User: What is the target?

Expert: It is a cyanobacterial protein annotated as a coenzyme Q-binding protein with a COQ10 START domain, possibly just one domain of it.

User: Here are the sequences, with an 87-residue minibinder as the starting design.

Target: MSRLSRQVQPAEAYLGKLTPADWATLAKRDVLVKGGKGQYGIMAATPVSHAMAWDVLTDYDNFYQFLPTVVKSRVVEIDGDRTVVEQIDRRRILLTTMESTVLTENLELDGQQISFRLLKGNLEYMYGHWRIDTATLAPGTEPVRLLSQQVRAEADVGPFKSMFYNLFEAGLVDTIKALRGEMERRATSLNL

Starting binder: MKSKREQYIEVLEELREFLKKVISEGDIEKKPLLETVELFLKYFKKGKEVPPLALELMPIYMASAKTEETEEALDYFIKKYLEVKNQ

Modelled complex:
């Protein structure tokens, strides 16, 4: 991916692909995970406002406060709706520590989508987008926000491709859960 | 004075012999770990660089292979590997 597209996909392209089982997963507050082997779609429902979800999703400088593996995150460039973020991820597994420094480009579109790609890091590539949509999970209930991510990633890991894919997928799930948790924490604090 | 590469080789050769032993005794599920150890040894002995992220994932892979019967031994090898890696 050599540059970010400014095209925002319509909501039906995302929502129309969901099966009844997918909607049931979202209604249970579980994280929906699709794909594998370096190509993933993830989604989670949250009752917060669109503005709250967007504010948390774009709060790049403060990711270290609520994302579990992020120890540093800093906006290093802003050009209109384009933001470059330097991030240090650190993960402790057993007695070993895995650390990576990454630089990502993020393009904020229509207050609804963030297209992103890796500029520098320990992966061969990573790119995709975040998206916020609105849906009703059951008749007669208030609409909720659907937070989703589509992402492709690869790394040079020798014989460990499957392990990399599993760890990457788990990280995506942990990240969307943490984002939802922070959105809901902020929403509760504003009302109380 | 042994280089970091030579220290990796020593740890991995000892692990290889342990794995050969337990596989010969019926623990055939350790074959993929043995194959990975032999691949790392081939790289180190030929002076080829193992990808840095692969070096990080190796002890996690070793830990994933533990059973009650091999837990103590694999913990020992993970510790020795990490002592080399963290120099």
């Amino acid at each position: 991916m050599s540059r970010l597209s400014r095209q925002v996909q319509p909501a039906e392209a995302y929502l129309g692909k969901l099966t009844p089982a997918d909607w049931a997963t979202l209604a249970k507050r579980d994280v929906l995970v699709k794909g594998g082997k370096g190509q993933y779609g993830i989604m989670a429902a949250t009752p917060v406002s669109h503005a709250m979800a967007w504010d948390v999703l774009t709060d790049y400088d403060n990711f270290y406060q609520f994302l579990p593996t992020v120890v540093k995150s800093r906006v290093v460039e802003i050009d209109g709706d384009r933001t470059v973020v330097e991030q240090i991820d650190r993960r402790r597994i057993l007695l070993t520590t895995m650390e990576s420094t990454v630089l990502t480009e993020n393009l904020e579109l229509d207050g609804q989508q963030i297209s992103f790609r890796l500029l520098k890091g320990n992966l061969e590539y990573m790119y995709g987008h975040w998206r916020i949509d609105t849906a009703t999970l059951a008749p007669g209930t208030e609409p909720v926000r659907l937070l989703s991510q589509q992402v492709r990633a690869e790394a040079d890991v020798g014989p460990f491709k499957s392990m990399f894919y599993n760890l990457f997928e788990a990280g995506l799930v942990d990240t969307i859960k943490a984002l939802r948790g922070e959105m809901e924490r902020r929403a509760t604090s504003l009302n109380l | 004075m042994k280089s970091k590469r030579e220290q990796y080789i020593e740890v991995l050769e000892e692990l290889r012999e342990f794995l050969k032993k337990v596989i010969s005794e019926g623990d055939i599920e350790k074959k993929p770990l043995l194959e990975t150890v032999e691949l790392f040894l081939k790289y180190f002995k030929k002076g080829k660089e193992v990808p840095p992220l692969a070096l990080e994932l190796m002890p996690i892979y070793m830990a994933s292979a533990k059973t009650e019967e091999t837990e103590e031994a694999l913990d020992y090898f993970i510790k020795k590997y990490l002592e080399v890696k963290n120099q």

Where does it sit?

Expert: Mainly on a largely nonpolar patch: the target's Asp156 to Phe160 loop, helical Met163, and Ile93, Leu94, Thr96 and Met98 nearby. Structures and binding effects are all computed, not measured, and may be mistaken. Each trial is compared with the template, the best design so far.

User: The first trial combines p.Ala54Phe, p.Leu57Phe and p.Met58Asp in binder helix 3. All the original residues touch the target's Phe160; Ala54 also meets Val157, and Leu57 meets Met98, Val157 and Met163. Harmful or helpful?

Expert: Very harmful, by prediction, and no reliable pose emerges. Crowding a nonpolar patch or putting charge against it could be responsible, but the mutations cannot be separated.

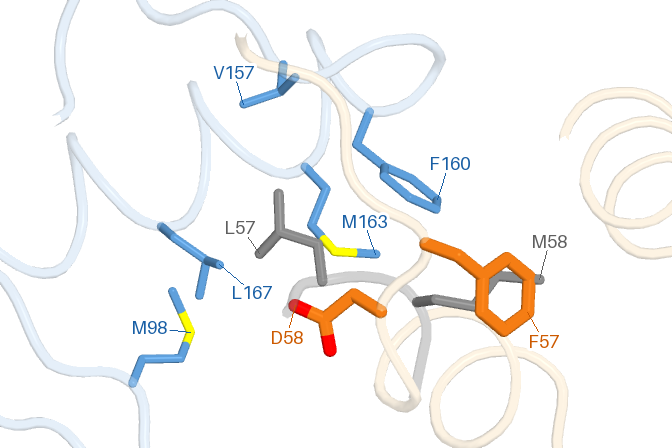
Binder mutations p.Leu57Phe and p.Met58Asp, overlaid on the earlier pose near Val157, Phe160 and Met163, with old side chains gray, new ones orange and target residues blue. In every panel, a dashed line is a polar contact in that particular model; the text goes by what most predictions agree on, which may be fewer bonds.

User: The binder's loop residue Gly47 has no steady target contact. Does p.Gly47Lys retain less affinity than the template?

Expert: No, it is predicted to hold much more, and becomes the template. Lys47 forms a salt bridge with the target's Asp156, while binder Tyr43 gains a hydrogen bond to Asp156 and packs against Val157 and Gly158. Pairing opposite charges probably helps anchor this loop.

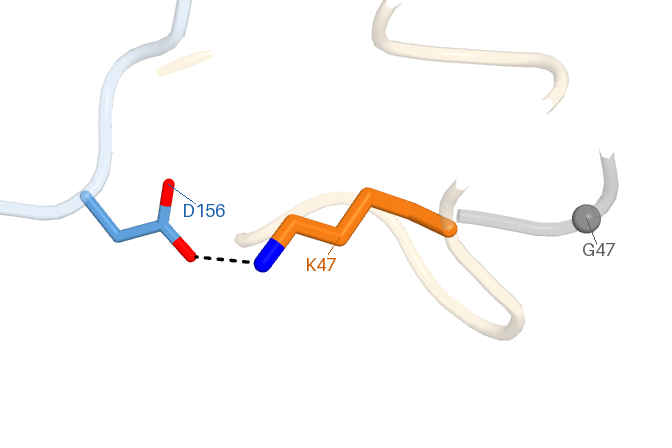
Binder p.Gly47Lys in the new pose, beside target Asp156.

User: Next come p.Tyr43Phe, p.Ala54Pro and p.Tyr61Gln. Besides those Tyr43 contacts, Ala54 touches the target's Val157, and Tyr61 its Phe160 and Met163. Do they weaken or strengthen the grip?

Expert: They weaken the predicted grip greatly, leaving no dependable pose. Phenylalanine lacks the hydrogen-bonding hydroxyl, proline can disturb a helix, and glutamine gives up aromatic packing; any could matter.

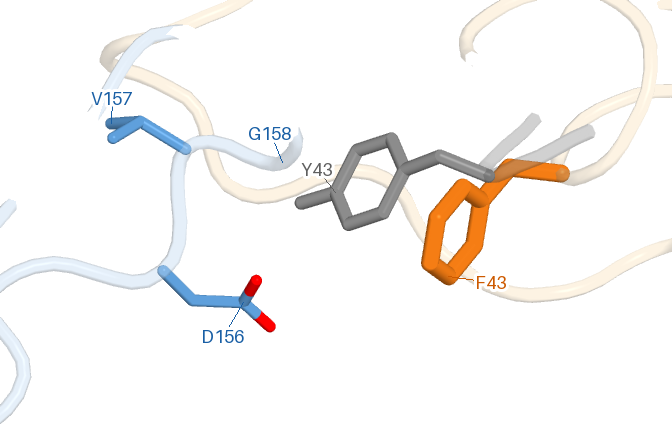
Binder p.Tyr43Phe, overlaid on the earlier pose by target Asp156, Val157 and Gly158.

User: Say we engineer in p.Glu56Tyr, p.Lys79Glu and p.Lys85Leu. Glu56 rests on the target's Met98, Lys79 has no steady partner, and Lys85 grazes Thr96 and Thr97. Gain, loss or no real change?

Expert: No real change is predicted, so the template stays. Tyr56 spreads across Ile93, Thr96 and Met98, Glu79 finds no partner, and Leu85 only brushes Thr96. Extra contact evidently need not bring a gain.

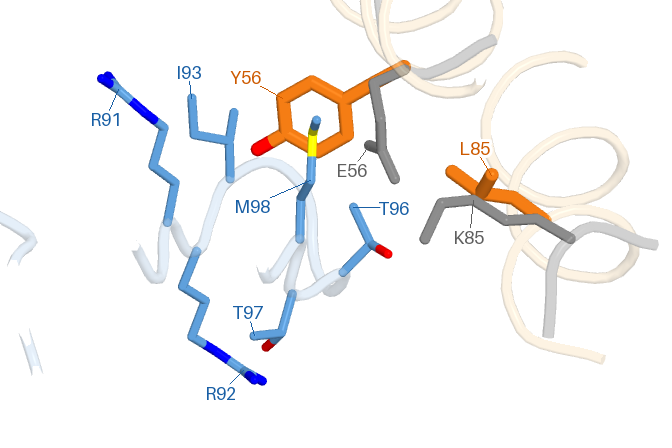
Binder p.Glu56Tyr and p.Lys85Leu near target Ile93, Thr96 and Met98.

User: Thr36 touches the target's Pro159 and Phe160, Ala54 its Val157, and Leu57 its Val157, Phe160 and Met163. Is binding preserved, improved or reduced after p.Thr36Val, p.Ala54Gln and p.Leu57Lys?

Expert: Sharply reduced in the prediction, with no trustworthy pose. Burying lysine's charge among nonpolar residues is a plausible cause, though not an isolated one.

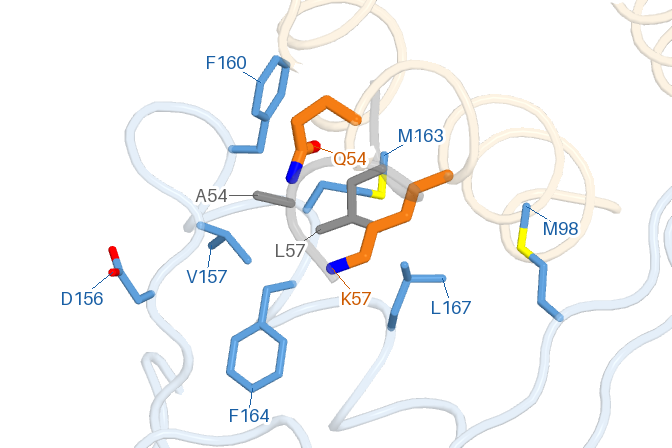
Binder p.Leu57Lys and p.Ala54Gln near target Val157, Phe160 and Met163.

User: Pro59 lies against the target's Leu94, Ile78 skims it, and Tyr61 covers Phe160 and Met163. Describe the change in affinity from p.Pro59Ala, p.Tyr61Phe and p.Ile78Met.

Expert: Predicted affinity falls steeply. Ala59 only grazes Thr96, Phe61 keeps Met163 but leaves Phe160, and Met78 has no steady contact. Thinner packing on Leu94 and Phe160 may explain it.

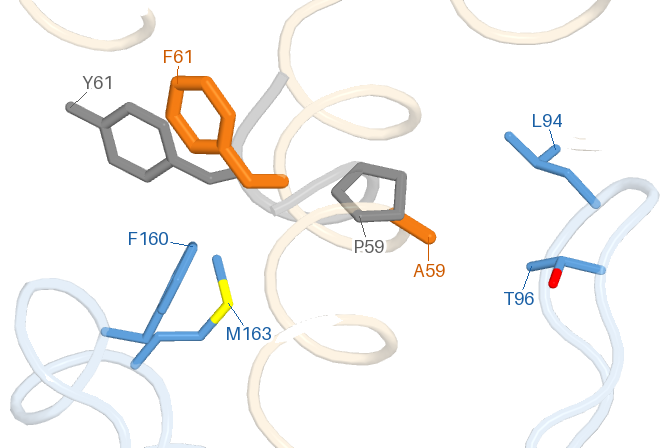
Binder p.Tyr61Phe and p.Pro59Ala near target Leu94, Thr96, Phe160 and Met163.

User: Phe40 packs against the target's Pro159 and Phe160, Glu56 against Met98, and Pro59 against Leu94. Are p.Phe40Tyr, p.Glu56Lys and p.Pro59Leu harmful or helpful?

Expert: Very harmful, the prediction suggests. Tyr40 and Leu59 keep the same partners, but Lys56 brings positive charge near the target's Arg91, and binder Asn86 loses its hydrogen bond to Thr96. Repulsion may contribute, since the variant with uncharged Tyr56 holds level.

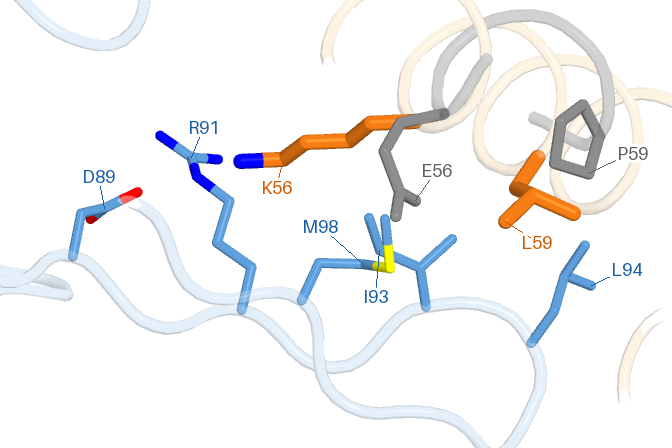
Binder p.Glu56Lys and p.Pro59Leu near target Arg91, Ile93, Leu94 and Met98.

User: Met58 touches the target's Phe160, while Ala63 just reaches Leu94, and Lys85 just reaches Thr96 and Thr97. Does a variant with p.Met58Leu, p.Ala63Asp and p.Lys85Phe retain less affinity?

Expert: No, it is expected to hold more, and all three mutations enter the template. The pose shifts: Leu58 meets Met163, Asp63 meets Ile93, and Phe85 brushes Met98. Binder Thr36 and Phe40 also gain Met163, though Tyr43 loses its hydrogen bond to Asp156. Fuller packing around Met163 may be the benefit, but no single mutation can be credited.

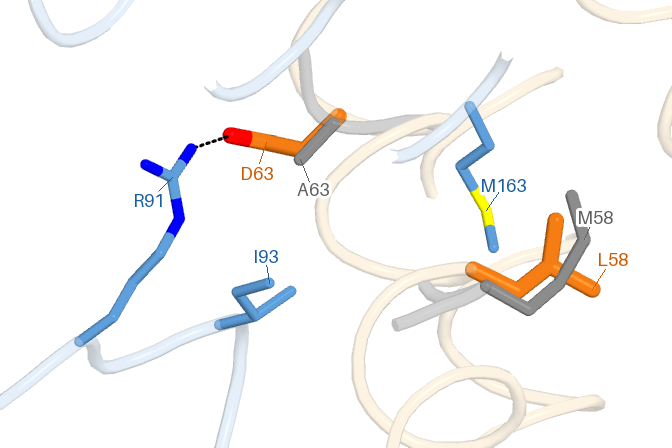
Binder p.Met58Leu and p.Ala63Asp in the new pose, near target Arg91, Ile93 and Met163.

User: The binder's loop residue Pro51 now sits on the target's Val157 and Phe160. Does p.Pro51Arg weaken or strengthen the grip?

Expert: It weakens the modelled grip considerably. Arg51 makes a salt bridge with Glu124 and hydrogen bonds to the backbone of Gly121 and Leu123, but the pose moves, and binder Thr36 and Phe40 leave Met163. The polar gains apparently cannot replace proline's compact fit.

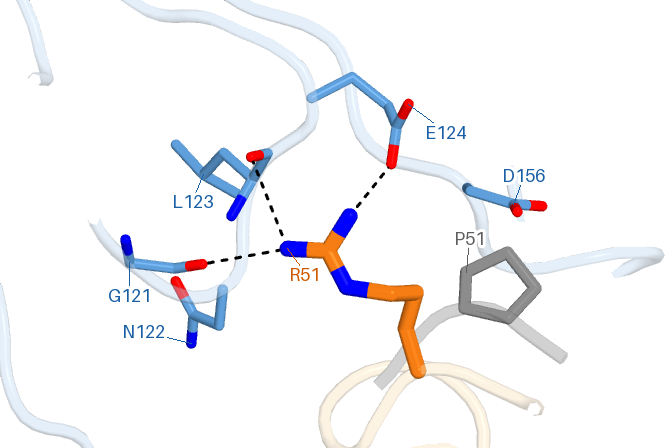
Binder p.Pro51Arg in the new pose, near target Gly121, Leu123, Glu124 and Asp156.

User: Ala54 also contacts the target's Val157 and Phe160. Say we introduce p.Ala54Leu alone: gain, loss or no real change?

Expert: A large predicted loss. Leu54 keeps both partners, but binder Pro51 loses them and Val50 loses Phe160. The bigger side chain probably props the neighboring loop away, consistent with the poor showing of every variant replacing Ala54.

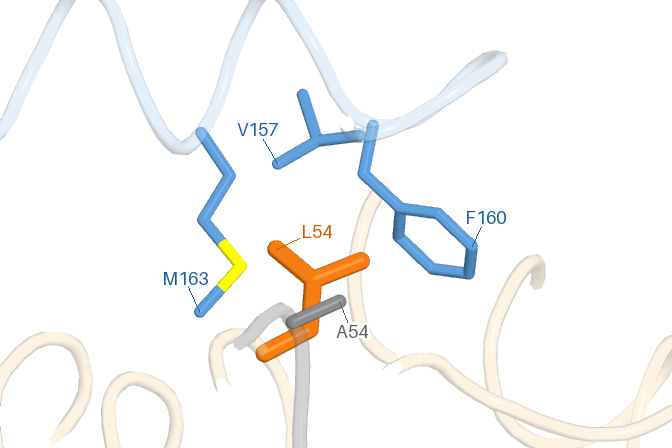
Binder p.Ala54Leu near target Val157, Phe160 and Met163.

User: Leu39 touches the target's Pro159 and Phe160, Phe40 its Phe160 and Met163, and Pro51 its Val157 and Phe160. Is binding preserved, improved or reduced with p.Leu39Phe, p.Phe40Gln and p.Pro51Ile?

Expert: Greatly reduced, as computed, and no convincing pose forms. Each mutation alters the pocket around Phe160, so that fit may be lost, with the individual shares unknown.

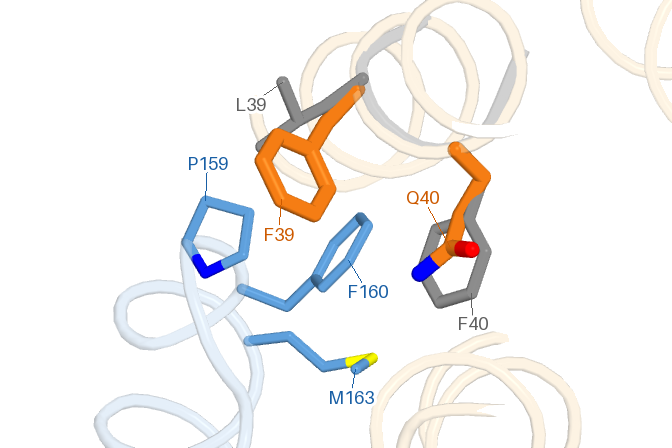
Binder p.Leu39Phe and p.Phe40Gln, overlaid on the earlier pose by target Pro159, Phe160 and Met163.

User: Leu39 has those same partners, Asp63 touches the target's Ile93, and Ile78 its Leu94. How does affinity change with p.Leu39Thr, p.Asp63Gln and p.Ile78Trp?

Expert: Predicted affinity falls. Thr39 keeps its partners and Trp78 reaches Ile93 and Leu94, but Gln63 has no steady contact. Binder Ile60 also loses Ile93, and Glu56 loses Met98, so helix 3 may sit less snugly.

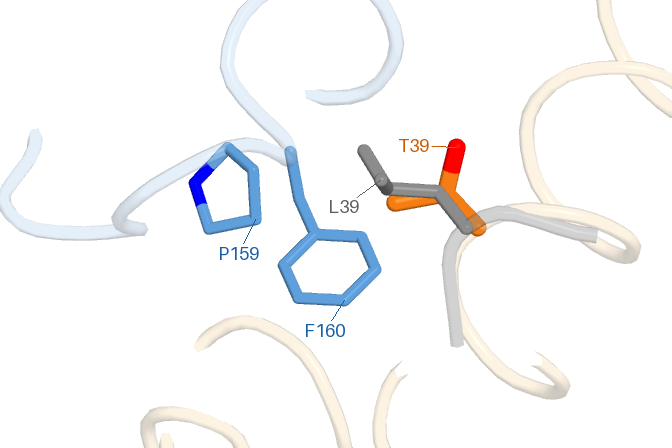
Binder p.Leu39Thr beside target Pro159 and Phe160.

User: Phe40 bridges the target's Phe160 and Met163. Is p.Phe40Met by itself harmful or helpful?

Expert: Very harmful, according to the prediction. Met40 touches Pro159 and Phe160 instead, the pose shifts, and binder Leu39 and Tyr43 lose Phe160. Phenylalanine's particular shape seems to matter more than nonpolar character alone.

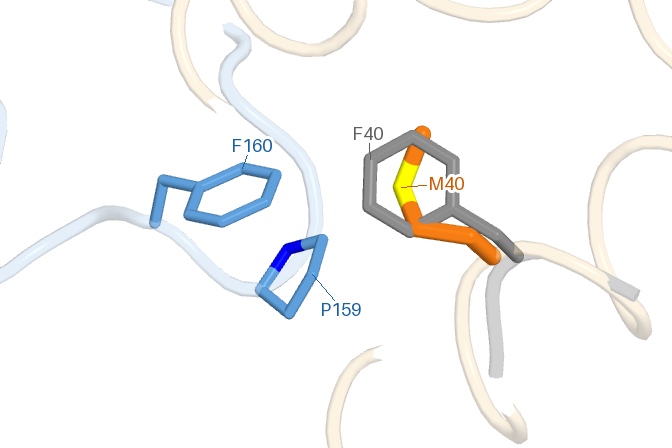
Binder p.Phe40Met in the new pose, beside target Pro159 and Phe160.

User: Glu71, in binder helix 4, has no steady target contact. Does p.Glu71Lys retain less affinity?

Expert: Yes, much less is predicted. Lys71 has no steady contact either, yet the pose shifts and binder Thr36 and Phe40 leave Met163. Local contacts do not explain this; the charge reversal might act indirectly.

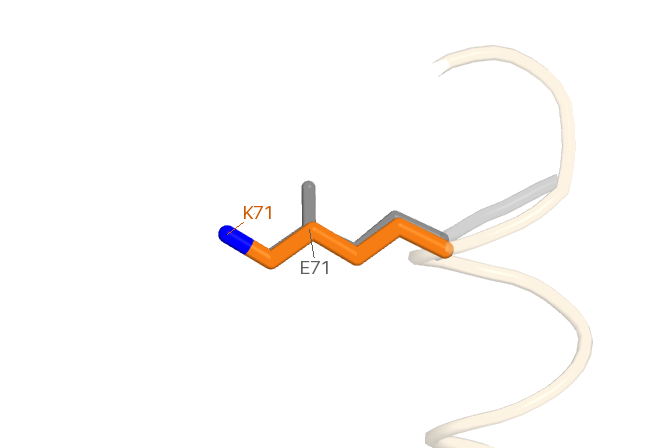
Binder p.Glu71Lys in the new pose, with no target residue close enough to draw.

User: Now p.Leu39Trp, p.Ile60Val and p.Tyr61Phe. Leu39 touches the target's Pro159 and Phe160, and Ile60 its Arg91, Ile93, Met98 and Leu167. Tyr61 packs on Met163 and Leu167 and hydrogen-bonds to Asn166. Is the grip weaker or stronger?

Expert: Far weaker in the model. In a shifted pose, Trp39 lies on Gly158 and Pro159, Val60 on Ile93 and Met163, and Phe61 on Phe160 and Met163. Losing the Asn166 bond and these contacts with Leu167 may contribute, as may tryptophan's bulk.

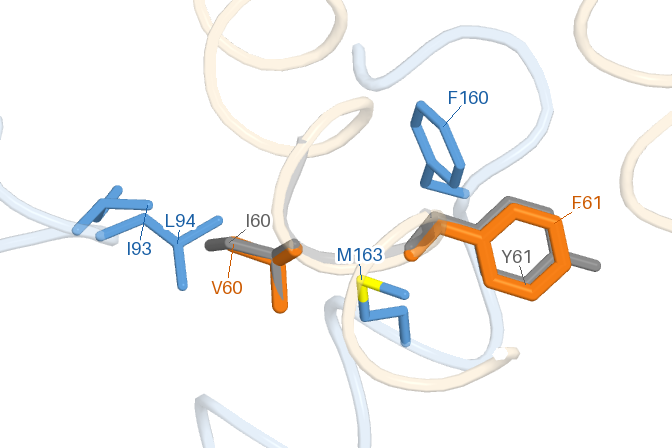
Binder p.Ile60Val and p.Tyr61Phe in the new pose, near target Ile93, Leu94, Phe160 and Met163.

User: Say we make p.Leu39Ile, p.Leu53Tyr and p.Phe85Trp. Leu39 sits on the target's Pro159 and Phe160, Leu53 on Val157, and Phe85 skims Met98. Gain, loss or no real change?

Expert: A predicted loss. Ile39 keeps its partners, and Tyr53 adds Ala155 and a hydrogen bond to Asn122. Trp85 has no steady contact, and binder Glu56 loses Met98. These contacts offer no clear explanation.

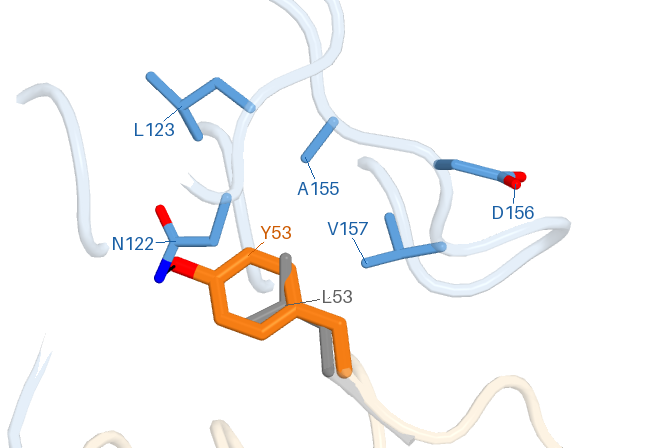
Binder p.Leu53Tyr near target Asn122, Ala155 and Val157.

User: Pro51 rests on the target's Val157 and Phe160. Is binding preserved, improved or reduced following p.Pro51Leu?

Expert: Predicted binding is much reduced. Leu51 touches Asp156 instead, and the pose moves much as it does with arginine. Since charged and nonpolar replacements both fare badly, proline's compact, rigid ring is probably what suits this spot.

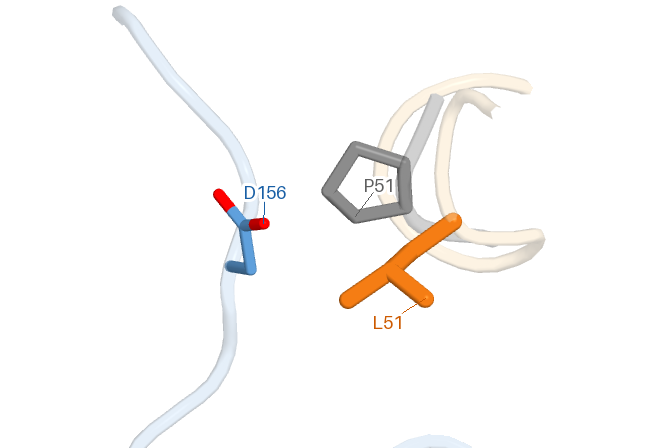
Binder p.Pro51Leu in the new pose, beside target Asp156.

User: Which design is best overall?

Expert: The one carrying p.Gly47Lys, p.Met58Leu, p.Ala63Asp and p.Lys85Phe. It has a confidently modelled interface and is predicted to bind far better than the start.

Final binder: MKSKREQYIEVLEELREFLKKVISEGDIEKKPLLETVELFLKYFKKKKEVPPLALELLPIYMDSAKTEETEEALDYFIKKYLEVFNQ

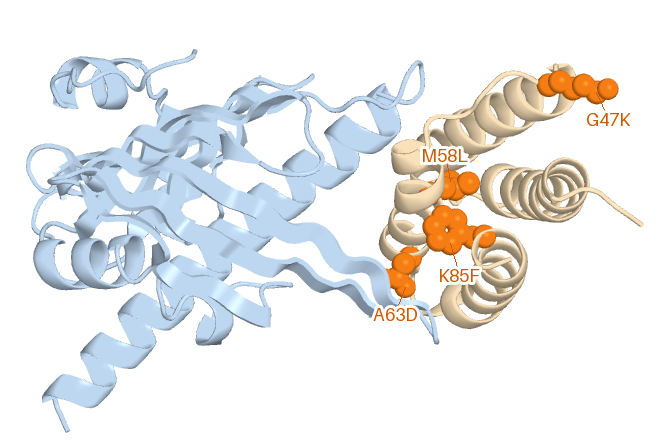
The final complex, with the target pale blue, the binder pale orange and side chains that differ from the start as orange spheres.

User: What does this target want from a binder?

Expert: The predictions favor a close-fitting, mostly nonpolar cradle for the target's Val157, Pro159, Phe160 and Met163. On the binder, the clearest preferences, from single mutations, are phenylalanine at 40, proline at 51 and small alanine at 54. Leu39, Tyr43, Leu57 and Leu58 complete the cradle. Ile60 reaches the target's Ile93 and Met98, and Tyr61 bonds to Asn166, though the evidence for these binder residues comes from combined mutations.

Lysine is favored at binder position 47, although its salt bridge to Asp156 is not among the final contacts, and Glu71 is worth keeping for unclear reasons. The predictions argue against extra bulk at 51 or 54 and, less directly, charge at 57 or 58 and positive charge near the target's Arg91. They also discourage trading packing around Phe160 and Met163 for new polar bonds at the edge.